The target is the iron-sulfur cluster assembly enzyme ISCU, from Sauria.

Target sequence: MAALRASGVRAAVLLRPGLARPPPAAGYHEKVVDHYENPRNVGSLDKKAKNVGTGLVGAPACGDVMKLQVEVDENGKIIDARFKTFGCGSAIASSSLATEWVKGKTVDEALKIKNTDIAKELCLPPVKLHCSMLAEDAIKAALADYKLKQGPNPAGPEKSTASM

Starting nanobody, numbered sequentially along the chain: QVQLQESGGGLVQPGGSLRLSCAASGLTYDRYSMSWYRQAPGKERELVATTLSTGIVIQYADSVKGRFTISRDNAKNTVSLQMNSLKPEDTAVYYCNLDLLKYGDDDDYWGQGTQVTVSS

Here is the predicted structure of the unmutated complex.
């Protein structure tokens, strides 16, 4: 037991059953712990639907992967958002918060969400700021995918018969 | 080509327990989530619980928190759902879902479903 204080030992190997227990309370702000333990909006949307935008982004160094999807109604409002994230507690919290913040916003409003806003809300330490950048990138990727699916003007049948 | 096989469904009285299992075969990629969904007759399919390939639990539906526990057996590529204190409202077909978090291909996979019926 005293050897555990030395910490030079490969403690991660010795803690096999406990590897799924991250140390969130020790190193994370209360809001990160909340989003990590009670993530909002986990799941998937149909990526083939015209009204669904999908962003899939990753961090090469640690293999974090963040998928964020948005469902947009006919008025340009985000009515649902879902995520699945493989990563640390800060990455999960950032994507969880991101889905919460984009719901109810228009596409243009959601594009204004910045990593610095996410990092402030979650009180991320400097070494974890990349997680908030990844979340902003996921939002932008999802909205870009959505916009690509809309094609030209979605103004309706009158324009499609008259213009061309 | 990932394949999912659910088992463990059945008929149980209110207050009883069941344990569902989902075995995955054909996995060659290690960044994925496994989830349980359920669909009652005439209702939309809803998320029940999700865990990552690392075993980290990332969500339960509010209606099942404290009663259901998702867990993973890494040696068998199996995810389980322990369902305690079952209620008639839990009656549904339960589906296992596996979602690959992979660039350029984000298809997900579904099992055939297993019926859970909670009835006196």
């Amino acid at each position: 037991m005293a050897a555990l204080r030395a910490s030079g030992v490969r403690a991660a190997v010795l803690l096999r059953p406990g590897l799924a227990r991250p140390p969130p309370a020790a190193g994370y702000h209360e809001k990160v712990v909340d989003h990590y333990e009670n993530p909002r909006n986990v799941g998937s949307l149909d990526k083939k639907a015209k009204n669904v935008g999908t962003g899939l982004v990753g961090a090469p160094a640690c293999g974090d992967v963040m998928k964020l999807q948005v469902e947009v109604d006919e008025n340009g409002k985000i009515i649902d958002a879902r995520f699945k994230t493989f990563g640390c507690g800060s990455a999960i919290a950032s994507s969880s918060l991101a889905t919460e913040w984009v719901k109810g916003k228009t596409v243009d409003e959601a594009l204004k969400i910045k990593n610095t806003d996410i990092a402030k809300e979650l009180c991320l330490p400097p070494v974890k700021l990349h997680c908030s950048m990844l979340a902003e990138d996921a939002i932008k990727a999802a909205l870009a995918d959505y916009k690509l699916k809309q094609g030209p003007n979605p103004a309706g049948p009158e324009k499609s018969t008259a213009s061309m | 080509q990932v394949q999912l096989q659910e088992s463990g469904g059945g008929l149980v009285q209110p207050g009883g327990s069941l344990r569902l299992s989902c075995a995955a075969s054909g996995l060659t990629y290690d960044r994925y989530s496994m989830s349980w969904y359920r669909q009652a007759p005439g209702k939309e399919r809803e998320l029940v619980a999700t865990t990552l390939s690392t075993g980290i639990v990332i969500q339960y539906a509010d209606s099942v928190k404290g009663r259901f526990t998702i867990s993973r057996d890494n040696a068998k590529n199996t995810v389980s759902l322990q369902m305690n204190s079952l209620k008639p409202e839990d009656t549904a077909v339960y589906y296992c879902n596996l979602d690959l978090l992979k660039y350029g291909d984000d298809d997900d996979y579904w099992g055939q479903g297993t019926q859970v019926t909670v009835s006196s």

All structures and effects described here are a structural model's predictions, plausible but untested by experiment.

What's the predicted binding verdict on K102T, in the binder's CDR3?

Prediction: Favorable, with stronger binding. Lysine and threonine both only graze target Leu56. Binder Tyr103 moves its hydrogen bond from the backbone of target Gly58 to that of Leu56, and binder Asp106 loses its salt bridge to Lys47. These contacts leave the gain unexplained. This mutant becomes the parent sequence, which later mutants build on and are compared with until one improves on it.

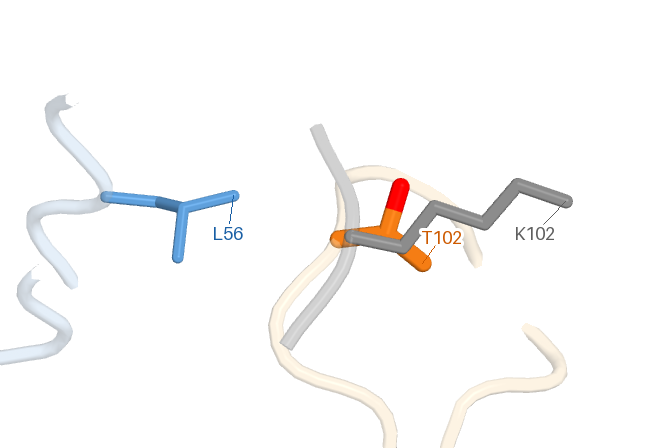
K102T beside target Leu56, with the old side chain gray, the new one orange and the target blue. Only one of the repeated predictions is pictured each time, with dashes for its possible hydrogen bonds; only those that persist from model to model count as bonds in the text.

Is the S33R/D99E mutant predicted to bind the target more strongly?

Prediction: No, it appears to bind far more weakly, with no reliable pose. In the parent sequence, CDR1's Ser33 hydrogen-bonds to target Lys84, while CDR3's Asp99 forms salt bridges with Lys67 and Lys84 and a hydrogen bond with Ser44. Glutamate keeps the negative charge, whereas arginine may crowd and repel Lys84, though neither replacement is tested alone.

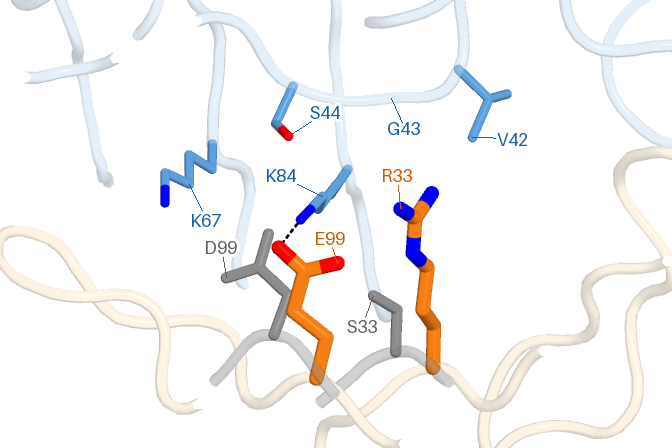
S33R and D99E near target Ser44, Lys67 and Lys84.

Is modelled binding worse or better with S33D, G55E and D99N?

Prediction: Much worse, and the binder's placement is uncertain. Asn99 lacks the charge that pairs with the target's lysines, and Asp33 evidently does not compensate. Gly55, in CDR2, has no lasting target contact to lose, but glutamate could restrict the loop's backbone.

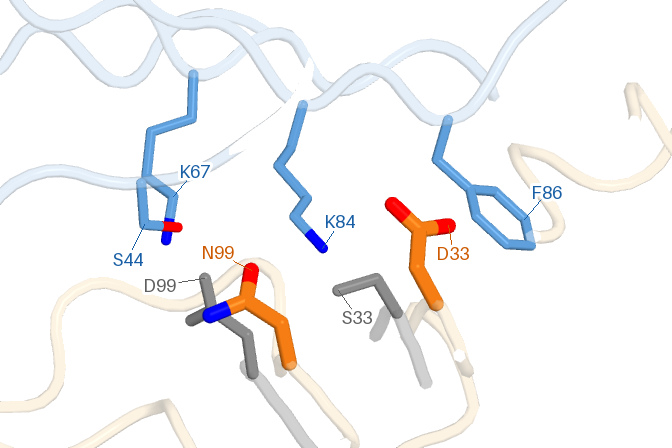
S33D and D99N near target Ser44, Lys67, Lys84 and Phe86.

What's the predicted verdict on D30F?

Prediction: Unfavorable, with weaker binding. Asp30 in CDR1 only brushes target Phe86, and the phenylalanine mutant has no dependable pose. So little contact cannot explain the decline.

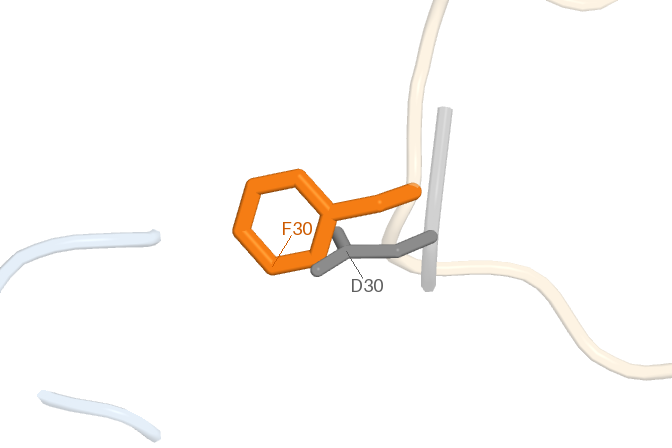
D30F, with no target residue close enough to show.

Is the R31F mutant expected to bind more strongly?

Prediction: No, it appears to bind more weakly, and its pose is unresolved. CDR1's Arg31 lies against target Gly63, Val65 and Phe86 and hydrogen-bonds to the Gly63 backbone. A phenylalanine side chain cannot form that bond, which may contribute.

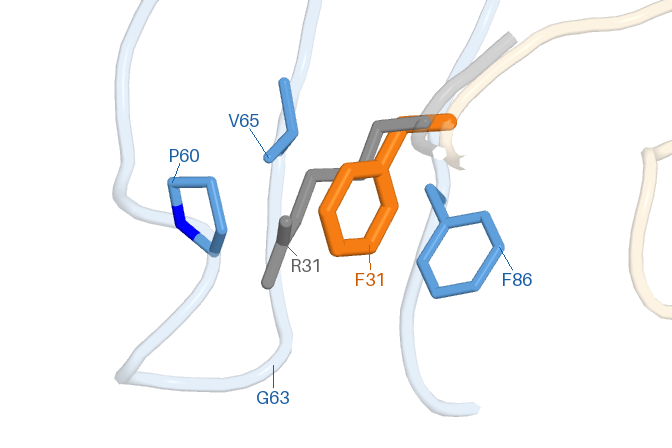
R31F near target Pro60, Gly63, Val65 and Phe86.

Is computed binding worse or better with T102D?

Prediction: Much worse, with no convincing placement. Thr102 merely skims target Leu56, so the contacts offer little explanation. Since threonine outperforms both lysine and aspartate, this position may prefer a neutral side chain.

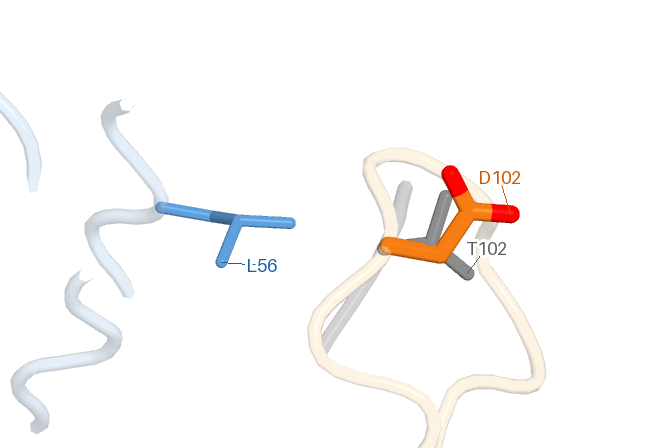
T102D beside target Leu56.

What's the predicted verdict on T54S with I56L, both in CDR2?

Prediction: Favorable, with stronger binding. Binder Ile56 hardly reaches target Gly87, whereas leucine rests against Tyr36 and Cys88. The smaller Ser54 eases away from target Phe86. Binder Ser53 gains a hydrogen bond to the Gly87 backbone, and binder Val57 meets Tyr36, so the loop as a whole seems better seated. Both replacements enter the parent sequence.

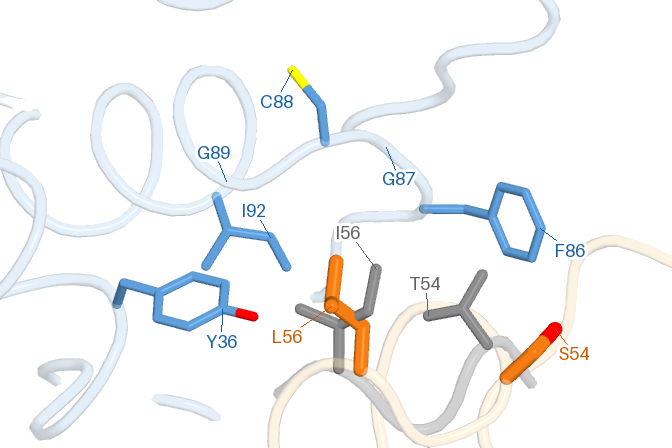
T54S and I56L near target Tyr36, Phe86, Gly87 and Cys88.

Is the R31Y mutant predicted to bind more strongly?

Prediction: No, it appears to bind far more weakly. Tyrosine keeps arginine's contacts with target Val65 and Phe86 and reaches Pro60, but loses the Gly63 hydrogen bond. The binder shifts, and CDR2 gives up contacts with target Tyr36, Phe83 and Gly87. In this background, the ring seems to fit at CDR2's expense.

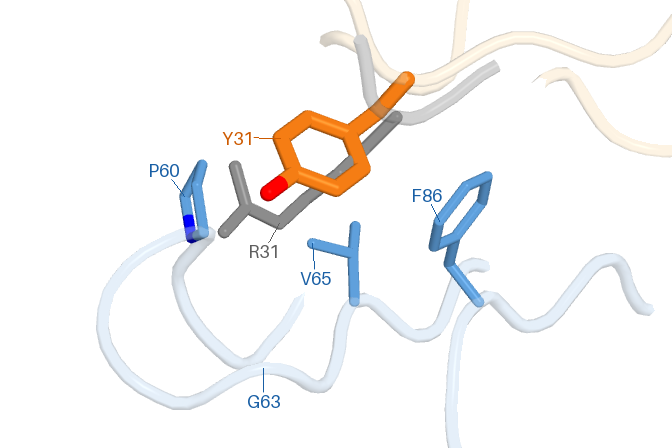
R31Y near target Pro60, Gly63, Val65 and Phe86.

Is modelled binding worse or better with S33N, S35W and L101G?

Prediction: Much worse, without a trustworthy pose. CDR3's Leu101 nestles among target Val65, Lys67, Lys84, Thr85 and Phe86, and glycine has no side chain to fill that space. Enlarging both CDR1 serines could also crowd Lys84, so the cause cannot be singled out.

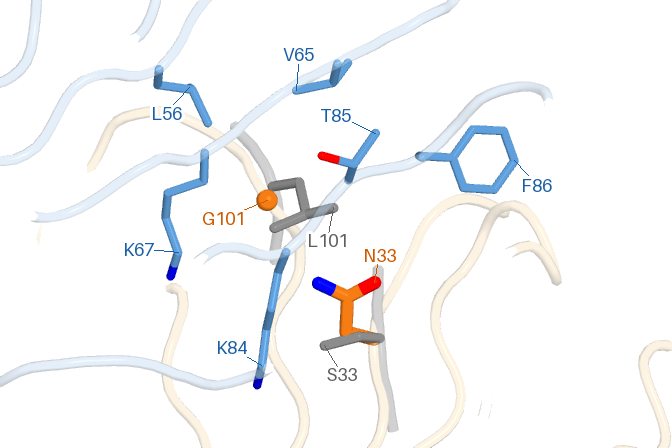
S33N and L101G, overlaid on the parent pose, near target Val65, Lys84 and Phe86.

What's the predicted verdict on S35V with D99S?

Prediction: Strongly unfavorable, with much weaker binding and no settled pose. Serine cannot maintain Asp99's salt bridges to target Lys67 and Lys84. That is the likelier cause, since binder Ser35 only grazes Lys84, although valine may contribute.

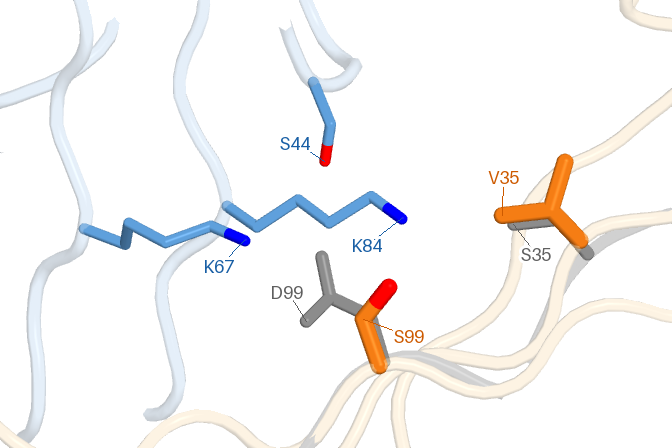
S35V and D99S, overlaid on the parent pose, near target Ser44, Lys67 and Lys84.

Is the L52E/Q59M/D106Q mutant expected to bind more strongly?

Prediction: No, it appears to bind more weakly. CDR2's Leu52 sits against target Val42, Phe83 and Lys84, while glutamate only skims Thr85 and Phe86, perhaps because a charge suits this largely hydrophobic patch poorly. Met59 keeps contact with target Val42 but lacks glutamine's hydrogen bond to the Pro39 backbone. Neither residue at binder position 106 engages the target steadily.

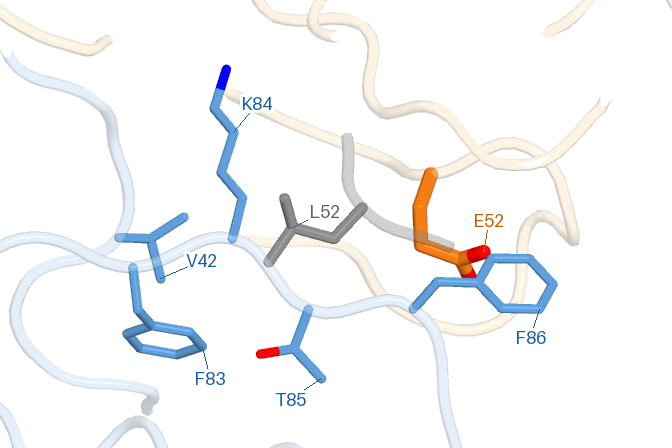
L52E near target Val42, Phe83, Lys84, Thr85 and Phe86.

Is computed binding worse or better with L52Y, V57M and D99P?

Prediction: Much worse, and the pose is uncertain. Proline removes Asp99's salt bridges and constrains the CDR3 backbone. Larger side chains may also disturb the fit of binder Leu52 against target Phe83, and of binder Val57 against Tyr36, Pro39 and Ile92.

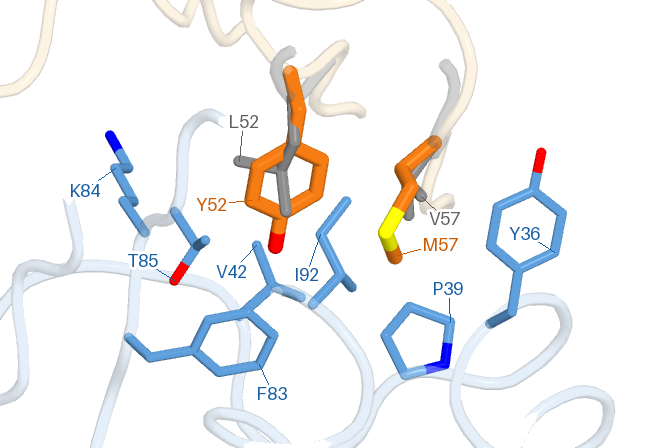
L52Y and V57M, overlaid on the parent pose, near target Tyr36, Val42, Phe83 and Ile92.

What's the predicted verdict on Y103F?

Prediction: Unfavorable, with weaker binding. Both rings lie on target Leu56, yet removing the hydroxyl shifts the binder. CDR2 trades contacts with target Tyr36, Phe83 and Gly87 for others with Thr85 and Phe86. The cost may come from this rearrangement.

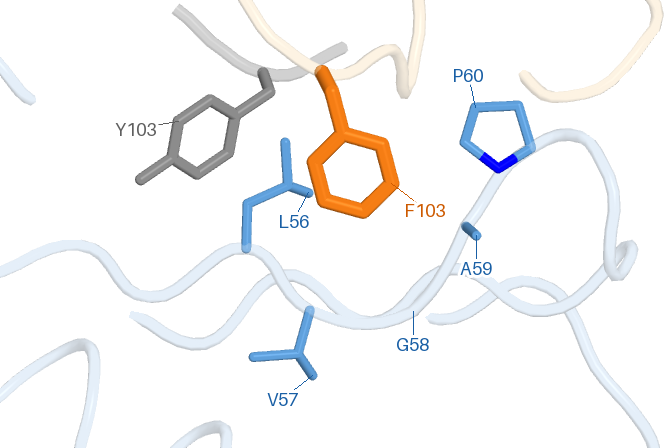
Y103F near target Leu56, Val57 and Gly58.

Is the R31Y/D99E/Y103F mutant predicted to bind more strongly?

Prediction: Yes, it appears to bind more strongly. In a shifted pose, Tyr31 hydrogen-bonds to the target's Pro60 backbone and covers Gly63, Val65 and Phe86. Glu99 keeps aspartate's bonds to Ser44, Lys67 and Lys84. Phe103 touches target Thr54 and Leu56, and its backbone hydrogen-bonds to Lys47. R31Y and Y103F each fare worse alone, so glutamate's longer reach may let the rings settle without straining the salt bridges. All three join the parent sequence.

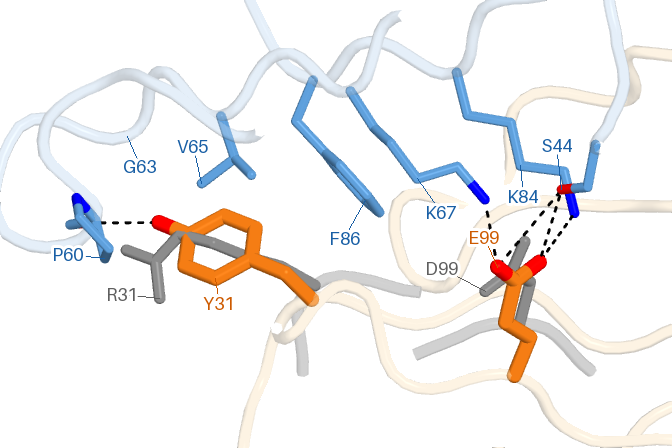
R31Y and D99E near target Ser44, Pro60, Lys67, Lys84 and Phe86.

Is modelled binding worse or better with Y32N, S35D and V57I?

Prediction: Better. In the parent's shifted pose, binder Ser35 and Val57 lack steady contacts. Asp35 now forms a salt bridge with target Lys84, and Ile57 reaches hydrophobic Val42, Phe83 and Ile92. Asn32, like tyrosine, only brushes target Phe86. The added charge pairing and packing plausibly outweigh CDR3's lost backbone bonds to Lys47. This mutant becomes the parent sequence.

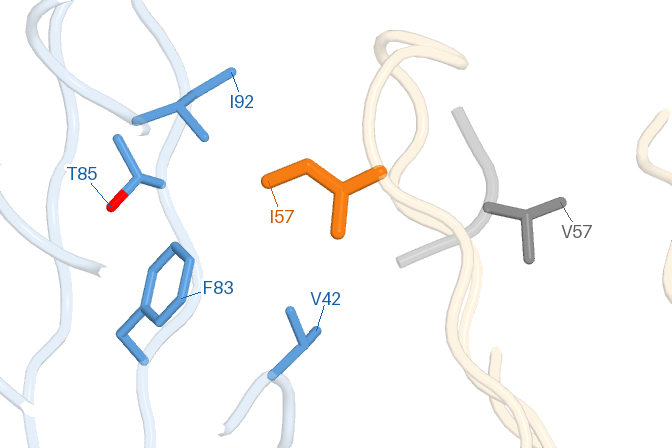
V57I near target Val42, Phe83 and Ile92, with the earlier binder overlaid on the new pose.

What's the predicted verdict on Y31L, S33W and D35E?

Prediction: Strongly unfavorable, with much weaker binding. Leu31 retains target Val65 and Phe86 but loses Pro60 and Gly63. Trp33 leans on Val42 and Lys84 without serine's hydrogen bond, while Glu35 preserves the Lys84 salt bridge. The binder shifts, perhaps pushed by tryptophan's bulk, and the parent sequence stands.

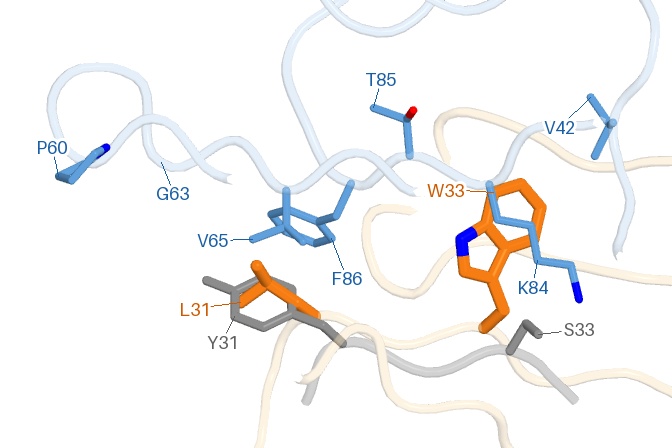
Y31L and S33W near target Val42, Pro60, Val65, Lys84 and Phe86.

The best design carries R31Y, Y32N, S35D, T54S, I56L, V57I, D99E, K102T and Y103F. It has a confidently modelled interface and is predicted to bind far better than the start.

Final sequence: QVQLQESGGGLVQPGGSLRLSCAASGLTYDYNSMDWYRQAPGKERELVATTLSSGLIIQYADSVKGRFTISRDNAKNTVSLQMNSLKPEDTAVYYCNLELLTFGDDDDYWGQGTQVTVSS

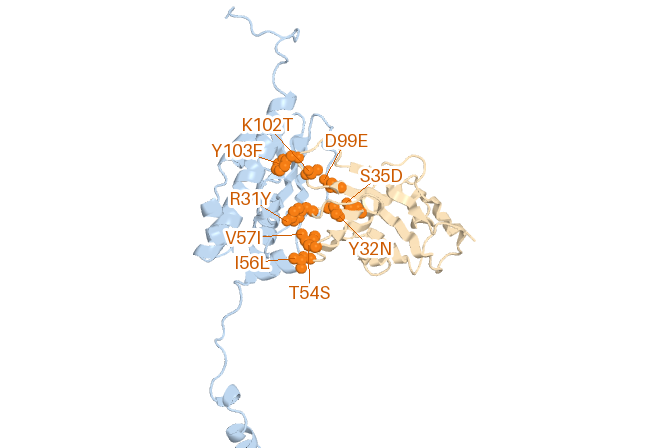
The final complex, with the target pale blue, the binder pale orange and the replaced side chains as orange spheres.

The predictions favor a binder that surrounds target Lys84 with acidic residues at 35 and 99, the latter also reaching Lys67 and Ser44, and a small hydrogen-bonding serine at 33. Binder Asp107 pairs with target Lys47. Hydrophobic contacts flank this charged center: binder Leu52 and Leu101 on target Phe86 and Lys84, binder Leu56 on Ile92, binder Ile57 on Val42, Phe83 and Ile92, and binder Phe103 on target Leu56. Tyr31 supplies both a ring for Val65 and Phe86 and a hydrogen bond to Pro60, but it and Phe103 are favored only when introduced together with Glu99.

The predictions argue against a charge at binder position 102 and phenylalanine at 30. On evidence from combined replacements only, they also disfavor losing the acid at 99, enlarging Ser33, and replacing Leu52 or Leu101.